Substitutions in a minibinder against an SHSP domain-containing protein

The target is an SHSP domain-containing protein from a Vulcanimicrobiota bacterium.

Target sequence: MEFVIRGRCGRFEPNADAFLDEEREALVVTLEVAGVAPDSIRLAVEADRLLVAGRRFDTLPQRRGSFVLKEIAFGEFGREFTLPVPVDLERTSATYLDGLLSIVLPIAATAYIPTARTDVRIIVQRIVI

Starting binder sequence: GPDDLDPDADWFLLFREGKPPLLFFITQEDGEPLPEAFKDEFDAALLRIAREVDDPAEIERRAKRAARRLARKHGLSLKSIEMLQ

All structures and binding outcomes described here are computed predictions, not experimental measurements.

(1) Binding after D6E+G31A+L47F is predicted to be weaker than for the starting binder, which remains the current lead. Two substitutions lie in binder loops, and the third puts an aromatic ring in helix 1. Neither sequence is placed reliably on the target, so contacts cannot explain the difference.

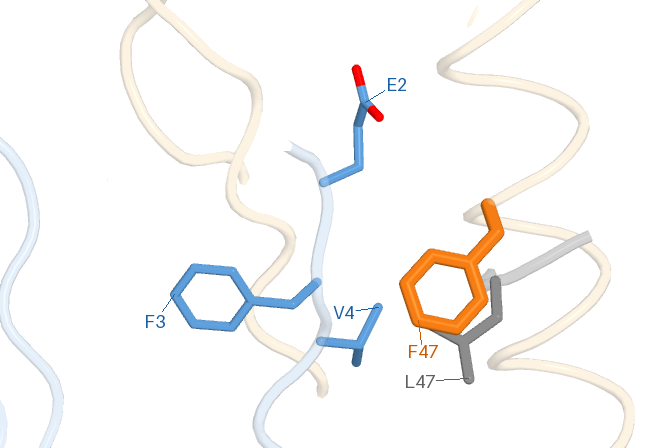
L47F near target Glu2, Phe3 and Val4, with the old side chain gray, the new one orange and target residues blue. In every panel, a dashed line is a polar contact in that particular model; the text follows the consensus of the predictions, so the two can differ.

(2) For E36R+D40Y+L47T, the predicted outcome is a loss of affinity. The binder's helix 1 trades two acids for arginine and tyrosine, and a leucine for the smaller, polar threonine. Its placement stays uncertain, and the substitutions are dropped.

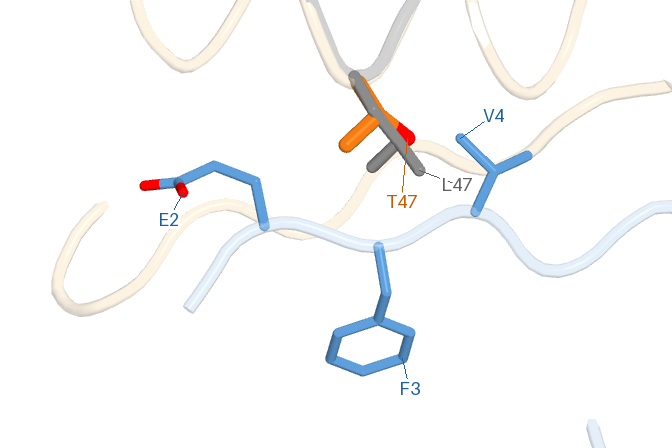
L47T with target Glu2, Phe3 and Val4, the old binder superposed on the new pose.

(3) What F15L+P33F+L47N does is reduce predicted binding. The design removes an aromatic ring from strand 1, adds one to a loop and makes position 47 polar. Again no dependable interface emerges, and the current lead is retained.

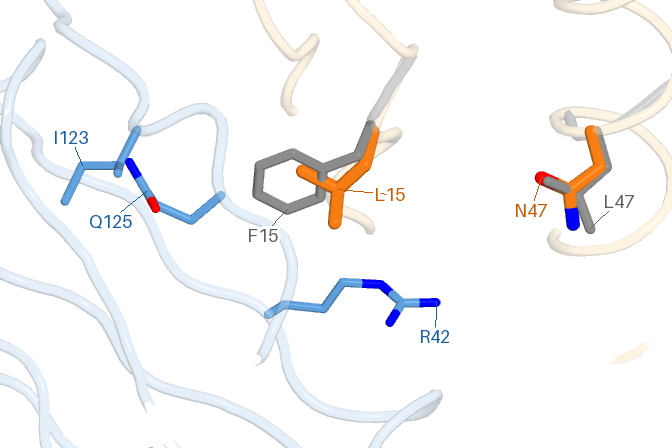
F15L+L47N with target Arg42, Ile123 and Gln125, the old binder superposed on the new pose.

(4) With D10W+K19Q+D40I in place, the binder is expected to hold the target more loosely. Charged side chains in strand 1, a loop and helix 1 all become neutral, but the complex is too uncertain to interpret. None of these substitutions is kept.

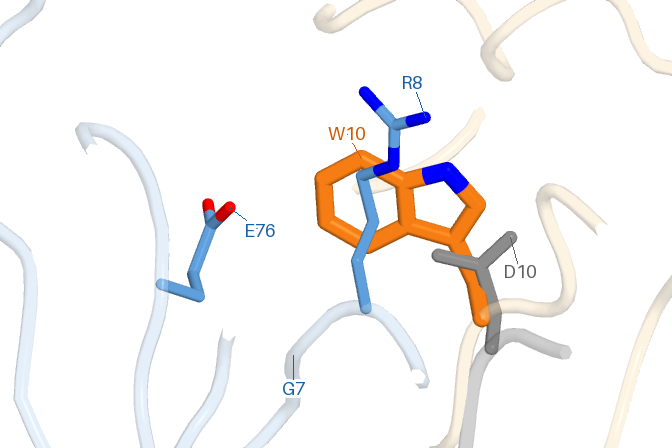
D10W near target Gly7, Arg8 and Glu76.

(5) With A9L+W11E+P20V, computed binding goes down. Strand 1 gains bulk at position 9 and exchanges tryptophan for an acid, while a loop loses a proline. The binding mode is unresolved, and the current lead stands.

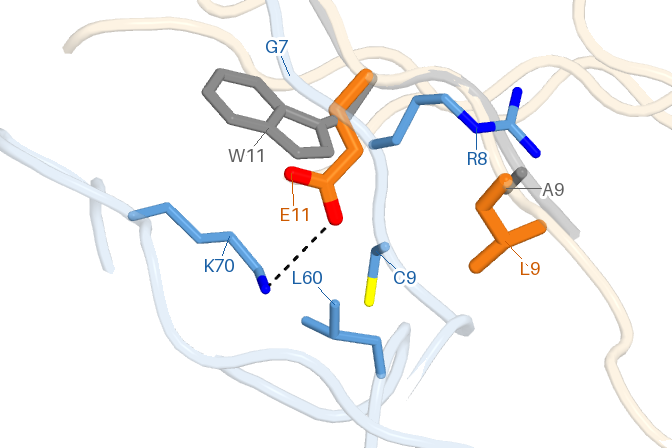
A9L+W11E with target Gly7, Arg8, Cys9, Leu60 and Lys70, the old binder superposed on the new pose.

(6) The binder receives L13Q+F15L, and the modelled outcome is a decline in binding. Both substitutions take nonpolar surface from strand 1, though without a trustworthy pose no particular contact can be blamed. The starting sequence is retained.

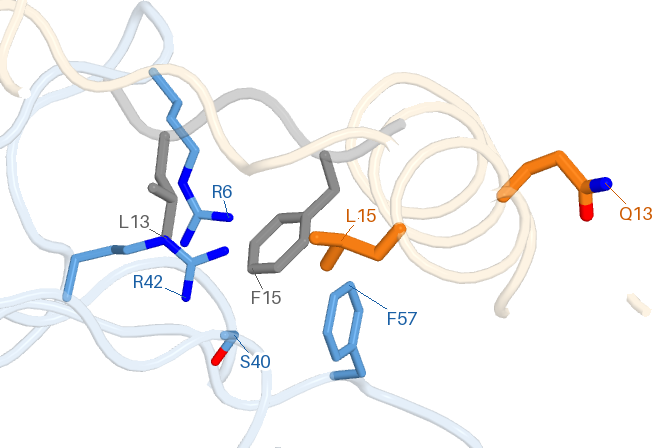
L13Q+F15L with target Arg6, Ser40, Arg42 and Phe57, the old binder superposed on the new pose.

(7) Binding after P2L+L13Y+D43E is predicted to be far stronger, and this design becomes the current lead. The binder now adopts a well-defined pose, with strand 1 paired against the target's N-terminal strand. Binder Tyr13 shares a backbone hydrogen bond with target Ile5, rests against Leu51 and Glu80, and hydrogen-bonds to Glu80. Tyrosine plausibly suits this mixed site because it offers both a ring and a hydroxyl. In a binder loop, Leu2 contacts target Gly78 and Glu80, with a backbone hydrogen bond to the latter. From helix 1, Glu43 lies against target Val4 and forms a salt bridge with Arg6. The gain cannot be assigned to any single substitution.

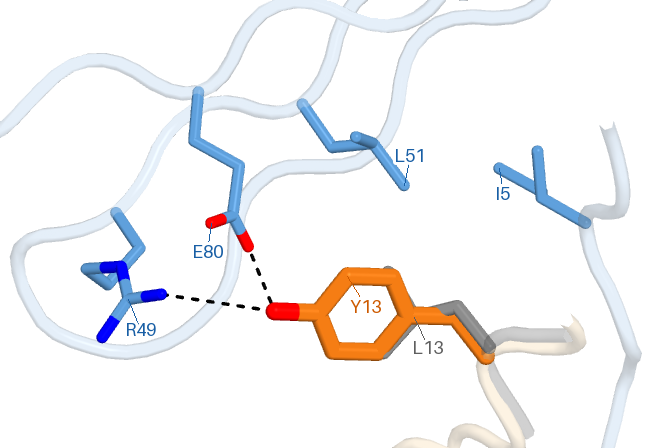
L13Y near target Ile5, Arg49, Leu51 and Glu80.

(8) For D10F+E43L, the predicted outcome is a large loss of affinity, and the design is discarded. In the current lead, Asp10 and Glu43 form salt bridges with target Arg8 and Arg6, respectively. Their hydrophobic replacements cannot, and the pose becomes unreliable. Charge pairing probably matters at one or both sites, even though Asp10 sits near the like-charged target Glu76.

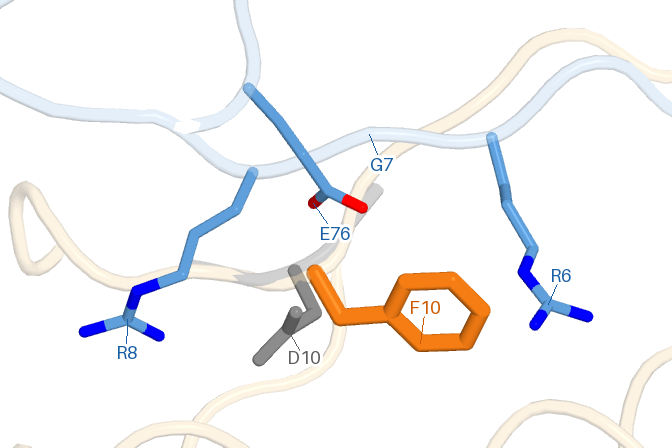
D10F with target Arg6, Gly7, Arg8 and Glu76, the variant superposed on the earlier pose.

(9) What A9L+W11V+D40E does is sharply reduce predicted binding, so the current lead stays. Binder Ala9 and Trp11 pair through the backbone with target Cys9 and Gly7, and Trp11 spreads across target Ile5 through Arg8, Leu51 and Gly78. Valine cannot cover that surface, which may be why no clear pose survives. The bulkier Leu9 could also contribute, as could lengthening Asp40, a salt-bridge partner of target Arg6.

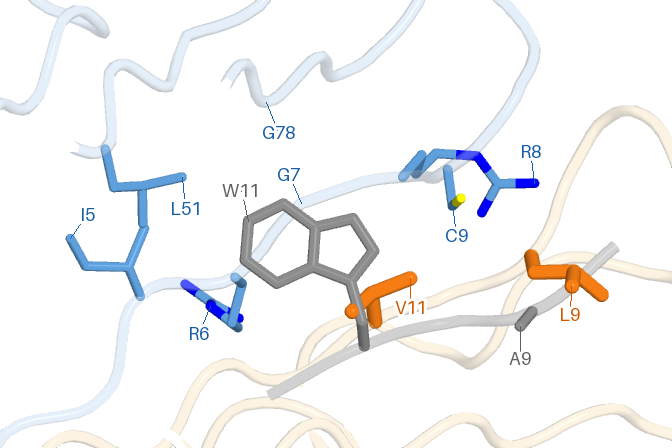
A9L+W11V near target Ile5 through Cys9, Leu51 and Gly78.

(10) Once E32Q+K39G is introduced, the binder is expected to bind more loosely, and the pair is not kept. Loop position 32 only grazes target Arg8 with either side chain. Binder Gly39 preserves a backbone hydrogen bond to target Arg6 but loses the lysine's packing there and its salt bridge with Glu76. These losses, perhaps with glycine's low helix propensity, seem to outweigh the relief of binder Asp10 no longer lying near target Glu76.

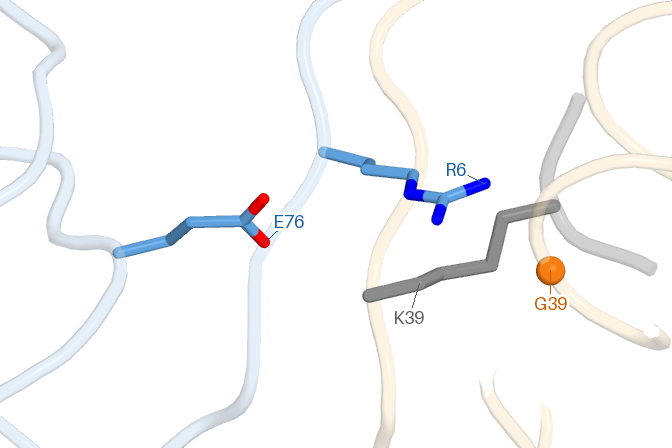
K39G near target Arg6 and Glu76.

(11) With P21Y+P33W+R51N, computed binding falls steeply, leaving the current lead in place. Binder Pro21 and Pro33 rest on target Glu46 and Arg8, respectively, while Arg51 in helix 1 just reaches target Glu2. The variant cannot be positioned with confidence. Replacing rigid prolines with large aromatics may disturb both loops, but the three effects are not separated.

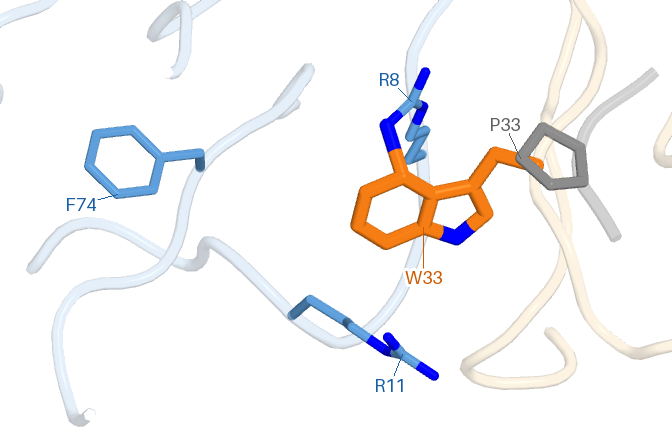
P33W near target Arg8, Arg11 and Phe74.

(12) The binder receives L5I+D8N+E36L, and the modelled outcome is an improvement in binding, so all three are carried forward. Loop residues Ile5 and Asn8 keep their predecessors' interactions, namely packing against target Cys9 and a backbone hydrogen bond to Arg8. In helix 1, Glu36 pairs with target Arg6 but lies near the acidic Glu76, whereas Leu36 merely brushes both. Binder Pro7 also gains a backbone hydrogen bond with target Gly10. Reduced repulsion and longer backbone pairing may together repay the lost salt bridge.

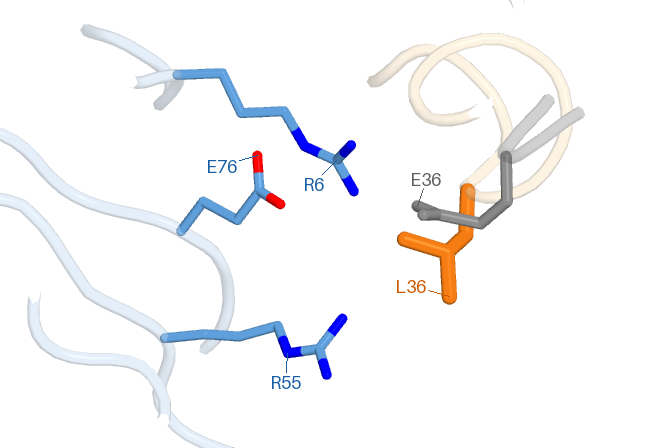
E36L near target Arg6, Arg55 and Glu76.

(13) Binding after F12L+F25W is predicted to be stronger, making this design the current lead. In strand 1, Leu12 touches target Val4 and Arg6, as phenylalanine does, and position 25 in strand 2 makes no persistent target contact before or after. Binder Leu2 and Leu46 lose their packing against target Gly78 and Val4, respectively. The contacts do not explain the gain, which might arise within the binder's own fold.

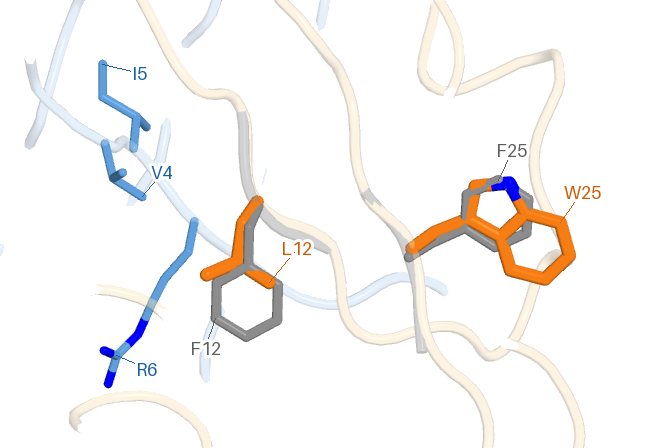
F12L+F25W with target Val4, Ile5 and Arg6.

(14) For P7Q+P33I, the predicted outcome is a loss of affinity, and both loop prolines are retained. Binder Ile33 reaches target Arg11 as well as Arg8, and binder Leu2 and Asn8 gain packing against target Leu51 and Gly10. However, Gln7 only skims target Cys9 and lacks the backbone hydrogen bond with Gly10, while binder Asn8 and Gly31 lose theirs to target Arg8. The extra packing apparently does not compensate for these bonds.

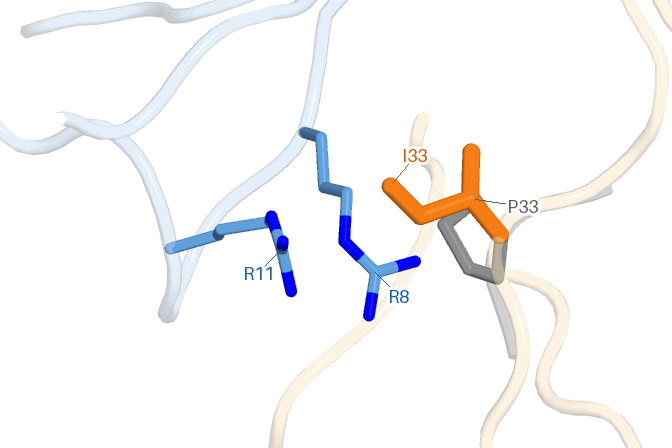
P33I near target Arg8 and Arg11.

(15) What N8E+F15R does is greatly reduce predicted binding, and the design is set aside. Both positions keep their backbone hydrogen bonds, to target Arg8 and Phe3 respectively. Binder Phe15, in strand 1, sits against target Phe3, Ile5, Ala44, Glu46 and Leu51. Arg15 gains a salt bridge with Glu46 but gives up Ile5 and Leu51. A charge in this largely nonpolar patch is the likelier cause, although the added acid at binder position 8 cannot be excluded.

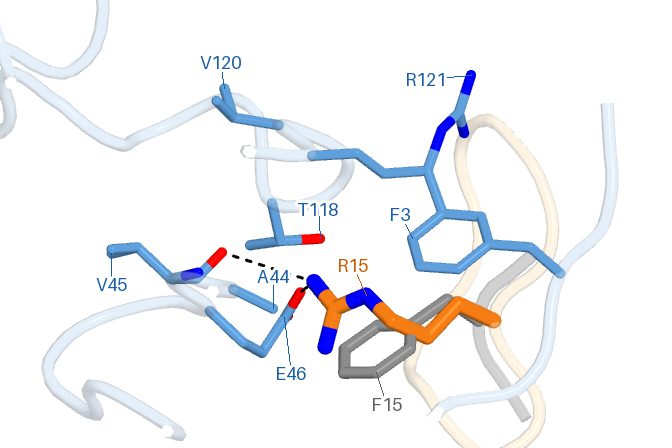
F15R near target Phe3, Ala44, Val45 and Glu46.

(16) With D10Y+E17S+P20L in place, the binder is expected to bind far more loosely, and the current lead is kept. Before substitution, binder Asp10 pairs with target Arg8, while loop residues Glu17 and Pro20 respectively hydrogen-bond to the backbone of target Met1 and touch Arg117. Afterwards no credible pose remains. As in design 8, an aromatic replaces Asp10, which suggests that its charge matters, though neither design isolates it.

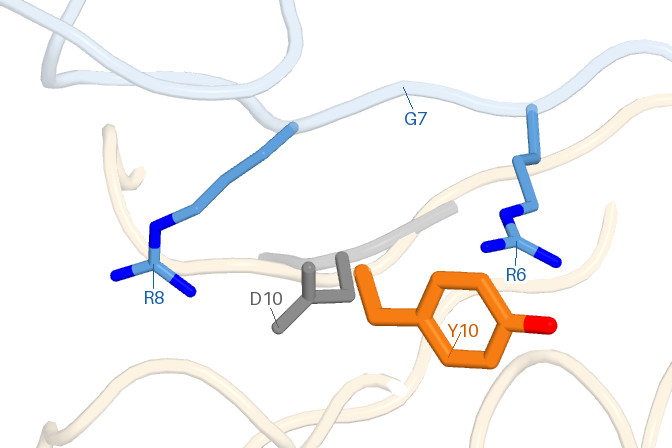
D10Y with target Arg6, Gly7 and Arg8, the variant superposed on the earlier pose.

The best design overall is design 13, which carries P2L+L5I+D8N+F12L+L13Y+F25W+E36L+D43E. It has a confidently modelled interface and is predicted to bind far better than the starting binder.

Final sequence: GLDDIDPNADWLYLFREGKPPLLFWITQEDGEPLPLAFKDEFEAALLRIAREVDDPAEIERRAKRAARRLARKHGLSLKSIEMLQ

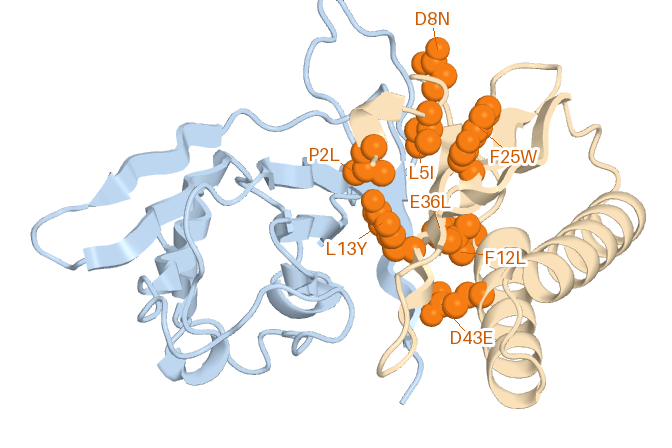
The final complex, with the target pale blue, the binder pale orange and side chains that differ from the start as orange spheres.

The predictions favor a binder that pairs its backbone with the target from Phe3 to Gly10, using binder positions 7, 9, 11, 13 and 15. Along this strand they favor tryptophan at 11 and phenylalanine at 15 over the nonpolar surface around target Ile5 and Leu51, with tyrosine at 13 also reaching target Glu80. Leucine at 12 is preferred in combination with tryptophan at 25.

Around the strand, they favor complementary charges: binder Asp10 for target Arg8, Asp40 and Glu43 for target Arg6, Lys39 for target Glu76, and Arg51 for target Glu2. A neutral leucine appears to suit position 36, which in the final complex packs against target Phe57 and Glu76.

They disfavor shrinking binder Trp11, placing a charge at 15, removing the charges at 10, 39 and 43, and replacing the loop prolines at 7, 20, 21 and 33. Because every design changes several residues at once, each single-position preference remains an inference.